# Tuning a nanobody against a YlxR family protein

The nanobody covers one face of the C-terminal helix of a YlxR family protein from Atribacterota, along with neighboring loops and strands. All structures and binding effects described here are computed, and none has been tested experimentally.

Target sequence: MARKIPIRTCIGCRERKEKKALIRLVKGEEGIEIDPTGKKAGRGFYLCPRRECIDKLNLKNLSHALRAEVREEELKKLKEVLGSYVESQEKEVNNV

Starting nanobody: QVQLVESGGGLVQAGGSLRLSCAASGFTSSNYNMAWFRRAPGKEREFVAYIIGPVGYTEYTDSVKGRFTISRDHAKNTVSLQMNSLRPEDTAVYYCAKFGHVDGELYFYWGQGTRVTVSA

Numbering is sequential along each chain. Edited residues always belong to the binder, and their contact partners to the target.

## 1. Positions 50 and 53

The first mutant changes tyrosine 50 to asparagine and glycine 53 to arginine, both in CDR2. Tyr50 lies against Ile34 and Pro36 and hydrogen-bonds to the Ile34 backbone, while Gly53 grazes Ser84 and Ser88.

Predicted affinity decreases, and no reliable pose emerges. Lost aromatic packing or crowding by arginine could be responsible.

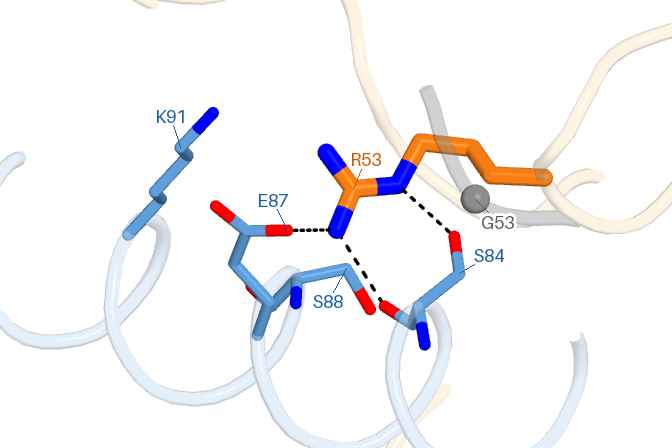
Glycine 53 (gray) to arginine (orange), with target Ser84, Glu87, Ser88 and Lys91 in blue. Here and below, any dashes link polar atoms that lie close in one sampled model; a bond that most other predictions lack is treated as absent in the text.

## 2. Position 55

The edit is valine 55 to alanine in CDR2, where valine only brushes Ser84.

This mutant is predicted to bind better and is carried forward. The pose shifts: the Ala55 backbone hydrogen-bonds to Ser84, and binder Pro54 reaches Glu87, although some contacts elsewhere disappear. A smaller side chain may let the loop settle against the helix.

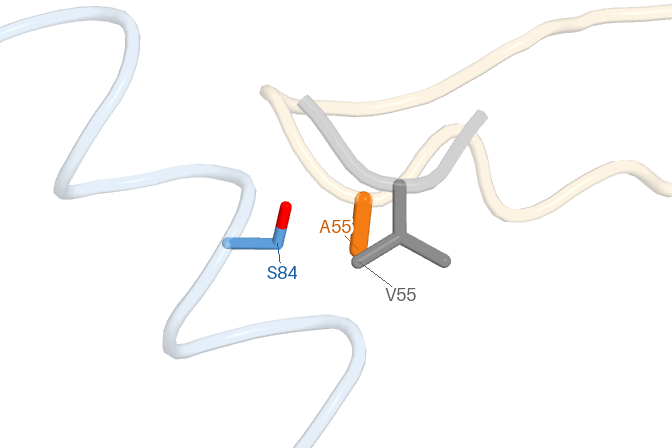
Valine 55 to alanine, beside target Ser84.

## 3. Positions 101 and 106

CDR3 receives histidine 101 to aspartate and leucine 106 to tyrosine. His101 sits among Ala21, Ile23, Pro49 and Tyr85, hydrogen-bonding to Tyr85 and the backbones of Lys20 and Leu22. Leu106 pairs backbones with Lys20.

The mutant scores far below the best design so far and cannot be placed reliably. Burying a carboxylate is plausibly costly, though the tyrosine may contribute.

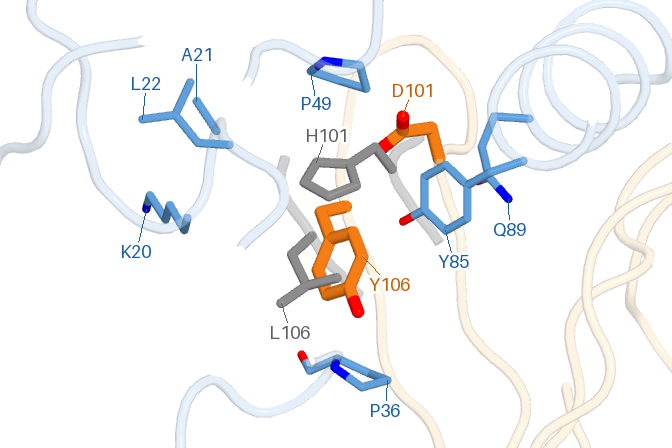
Histidine 101 to aspartate and leucine 106 to tyrosine, overlaid on the earlier pose near target Lys20, Leu22 and Tyr85.

## 4. Positions 59 and 100

Glutamate 59 to arginine in CDR2 accompanies glycine 100 to glutamate in CDR3. Glu59 lies near the like-charged Glu33 but forms a salt bridge with Lys77. Gly100 skims Tyr85.

Predicted affinity decreases sharply, leaving no trustworthy pose. Arginine might repel Lys77, or glutamate might fit poorly beside Tyr85.

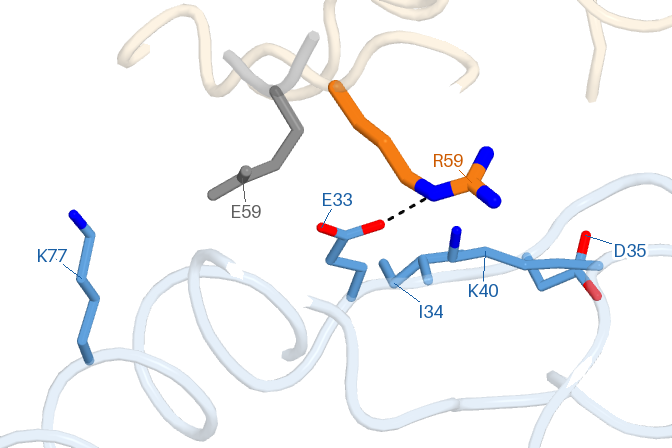
Glutamate 59 to arginine, near target Glu33, Asp35 and Lys77.

## 5. Position 106

Next comes leucine 106 to isoleucine. The leucine rests against Lys20, sharing a backbone hydrogen bond with it.

The mutant is expected to be a weaker binder. Ile106 keeps both interactions and adds Pro36, but binder Ala55 loses its bond to Ser84. Branching nearer the backbone may disturb the overall fit.

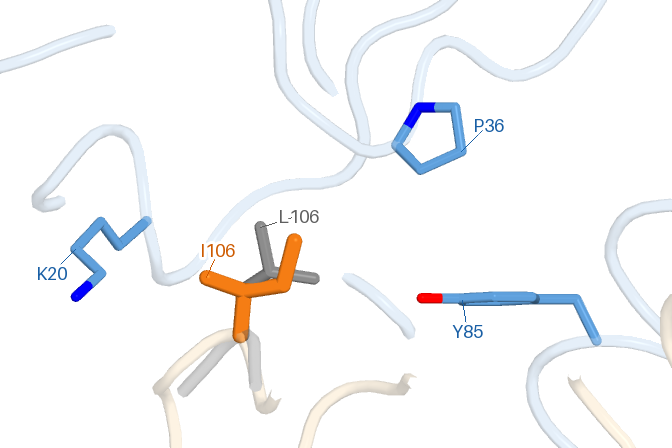
Leucine 106 to isoleucine, with target Lys20, Pro36 and Tyr85.

## 6. Positions 29 and 31

CDR1 takes serine 29 to tyrosine and asparagine 31 to leucine. Ser29 contacts Glu92, and Asn31 just reaches Ser88.

Predicted affinity increases, and both edits are kept. Tyr29 merely grazes Asn95, and Leu31 has no lasting partner. Binder Ile52 gains contact with Ile34, so the benefit may be indirect.

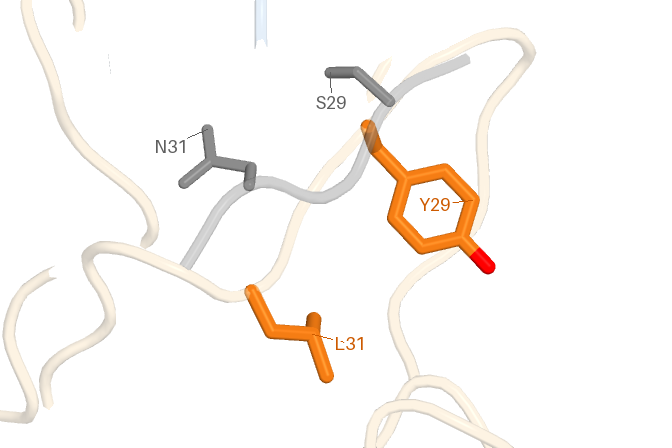
Serine 29 to tyrosine and asparagine 31 to leucine, with the old binder overlaid on the new pose.

## 7. Position 54

This mutant changes proline 54 to tyrosine. The CDR2 proline lies against Ser84, Glu87, Ser88 and Lys91 on the helix.

It is predicted to bind worse. Tyr54 hydrogen-bonds to Glu87 and, through its backbone, to Ser84, but this apparently cannot replace proline's broader packing or rigidity.

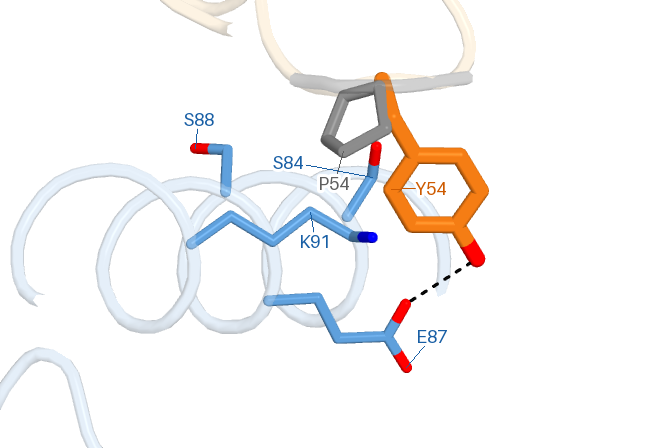
Proline 54 to tyrosine, facing target Ser84, Glu87, Ser88 and Lys91.

## 8. Positions 53 and 57

Glycine 53 to histidine is paired with tyrosine 57 to arginine in CDR2. Gly53 lightly contacts Ser84 and Ser88, while Tyr57 covers Glu80, Val81 and Ser84.

A much weaker binder is expected, and its pose is uncertain. Both mutants that enlarge Gly53 fare poorly, but each also removes an interface tyrosine, so the cause stays open.

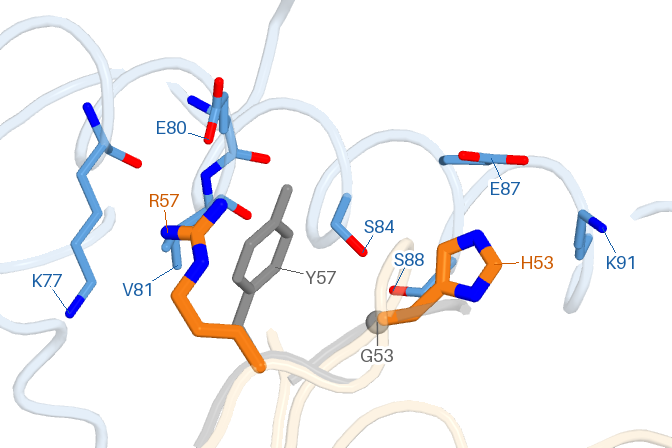
Glycine 53 to histidine and tyrosine 57 to arginine, overlaid on the earlier pose near target Glu80, Val81 and Ser84.

## 9. Position 31

Leucine 31 to asparagine restores the starting residue at a site where leucine has no stable partner.

Predicted affinity is essentially unchanged, and Leu31 stays. Asn31 touches Lys91 without evident benefit, which suggests that the gain in mutant 6 comes mainly from position 29.

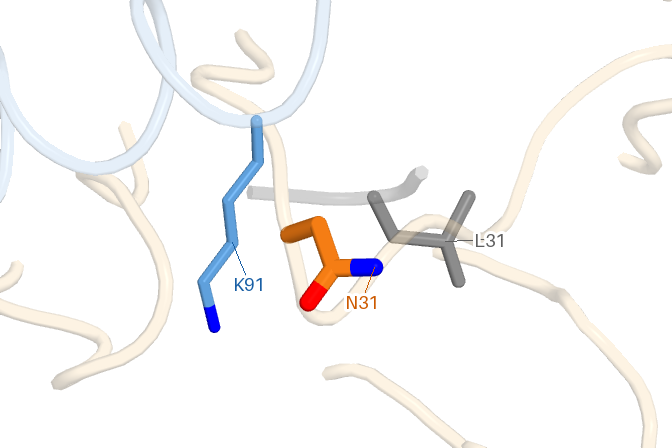
Leucine 31 to asparagine near target Lys91, with the old binder overlaid on the new pose.

## 10. Positions 54 and 59

The edits are proline 54 to glutamate and glutamate 59 to lysine. Pro54 rests on the helix, while Glu59 pairs with Lys77 close to the acidic Glu30 and Glu33.

This mutant scores below the best design so far. Salt bridges form from Glu54 to Lys91 and from Lys59 to Glu30. However, Glu54 approaches the like-charged Glu87 and binder Ala55 loses its bond to Ser84, which may outweigh them.

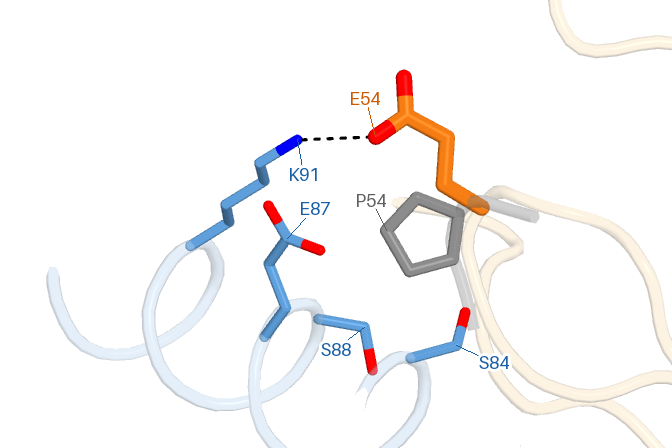
Proline 54 to glutamate, with target Ser84, Glu87, Ser88 and Lys91.

## 11. Position 107

Tyrosine 107 to arginine alters a CDR3 residue that hydrogen-bonds to Glu92.

The mutant is predicted to bind about equally well and is not adopted. Arg107 finds no consistent partner, so that hydrogen bond seems dispensable.

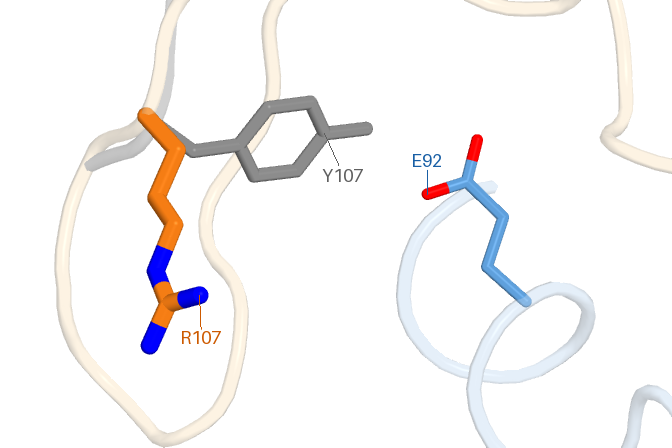
Tyrosine 107 to arginine, beside target Glu92.

## 12. Position 54

Proline 54 to serine replaces the ring that meets Ser84, Glu87, Ser88 and Lys91.

Predicted affinity decreases, even though Ser54 hydrogen-bonds to Ser84 and Glu87. Since small and large replacements both fall short, proline's shape and backbone restraint probably matter more than added polar bonds.

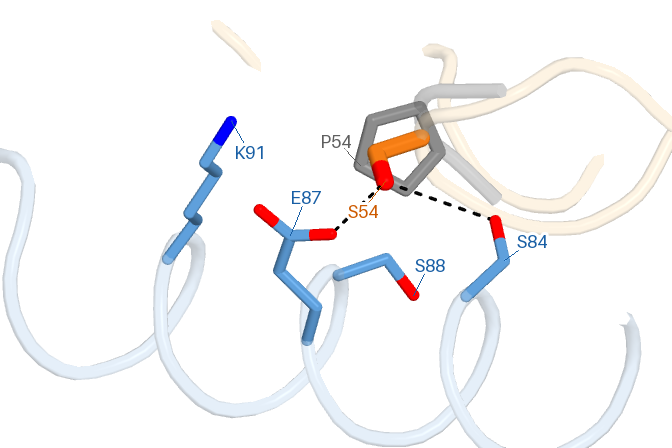
Proline 54 to serine, against target Ser84, Glu87, Ser88 and Lys91.

## 13. Positions 100 and 101

This mutant combines glycine 100 to leucine with histidine 101 to arginine. Gly100 brushes Tyr85, and His101 occupies the pocket between Tyr85 and the Lys20 to Ile23 stretch.

It is predicted to bind far worse. Leu100 contacts Glu92. Arg101 keeps the bond to Leu22 but loses those to Lys20 and Tyr85, along with packing against Ala21 and Ile23. Arginine probably fits this pocket poorly, though either edit could contribute.

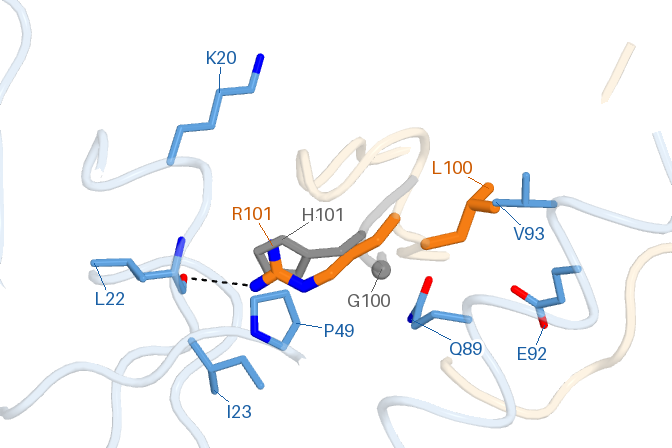
Glycine 100 to leucine and histidine 101 to arginine, near target Lys20, Leu22, Pro49 and Glu92.

## 14. Position 29

Tyrosine 29 to alanine trims a side chain that only skims Asn95.

The mutant is expected to be a stronger binder, and the edit is kept. Ala29 makes no persistent contact, while binder Ile52 gains Ser84 and binder Tyr57 hydrogen-bonds to Glu80. Local contacts do not explain why alanine outranks both tyrosine and serine.

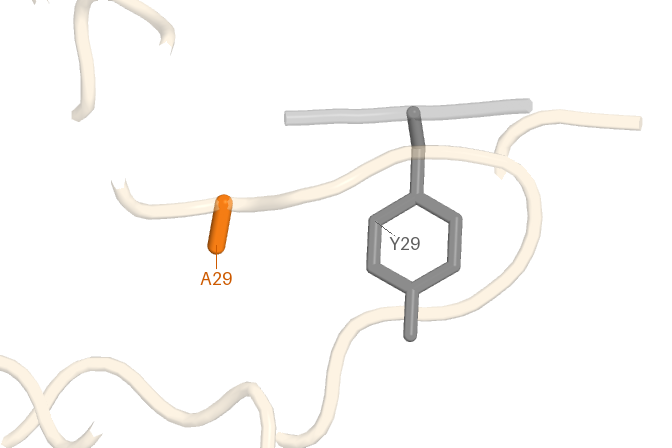
Tyrosine 29 to alanine, with the old binder overlaid on the new pose.

## 15. Position 99

In CDR3, phenylalanine 99 to leucine replaces a ring that spans Pro36 and Tyr85.

Predicted affinity decreases greatly. Leu99 reaches only Tyr85, and binder His101 loses its hold on Lys20, Ala21 and Leu22. The ring likely both fills the gap and positions the histidine.

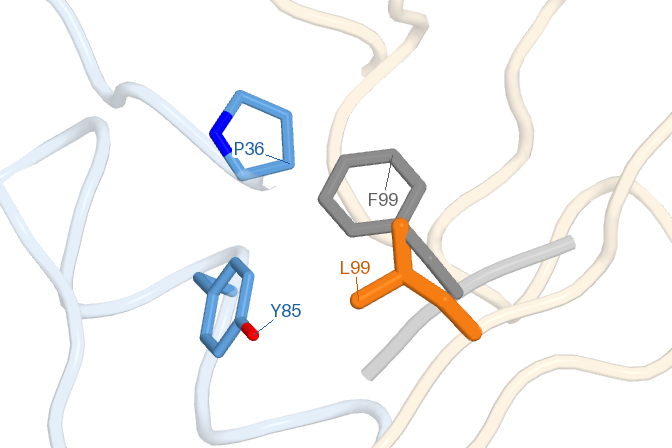
Phenylalanine 99 to leucine, with target Pro36 and Tyr85.

## 16. Position 100

Glycine 100 to leucine now appears alone, at the site that grazes Tyr85.

The mutant scores below the best design so far. Leu100 gains Glu92, but the loop may need glycine's compactness or flexibility. The larger drop in mutant 13 suggests that Arg101 carries its own penalty.

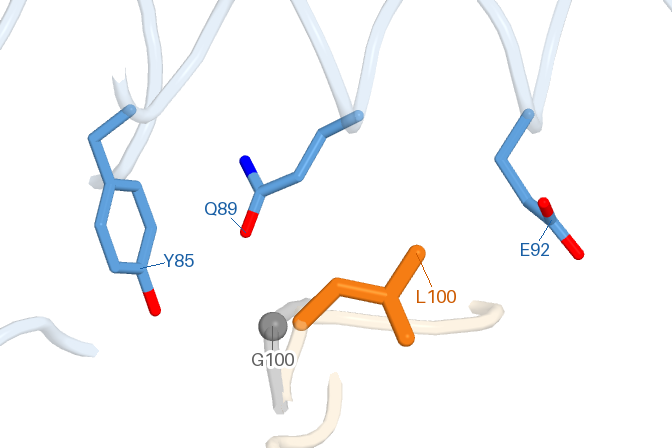
Glycine 100 to leucine, near target Tyr85, Gln89 and Glu92.

## What the target wants

Mutant 14 is the best overall and is predicted to bind far better than the start. It carries serine 29 to alanine, asparagine 31 to leucine and valine 55 to alanine.

Final sequence: QVQLVESGGGLVQAGGSLRLSCAASGFTASLYNMAWFRRAPGKEREFVAYIIGPAGYTEYTDSVKGRFTISRDHAKNTVSLQMNSLRPEDTAVYYCAKFGHVDGELYFYWGQGTRVTVSA

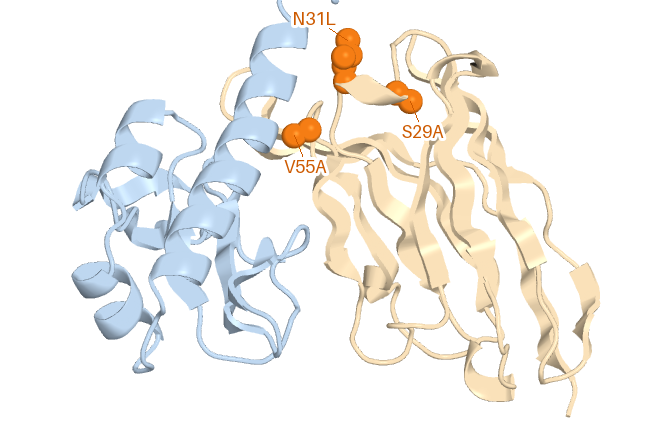
The final complex, with the target pale blue, the binder pale orange and side chains that differ from the start as orange spheres.

The predictions favor a CDR3 with aromatic Phe99 across target Pro36 and Tyr85, glycine at 100, and His101 hydrogen-bonded in its pocket. In CDR2 they favor rigid Pro54 and small Ala55 against the helix. Binder Tyr50, Gly53 and Tyr57 also look worth keeping, although none is edited alone. Leucine is preferred over isoleucine at 106 and alanine does best at 29, while positions 31 and 107 tolerate the alternatives tried.

The predictions argue against shrinking Phe99, putting charge into the histidine's pocket, or trading close packing for extra hydrogen bonds and salt bridges.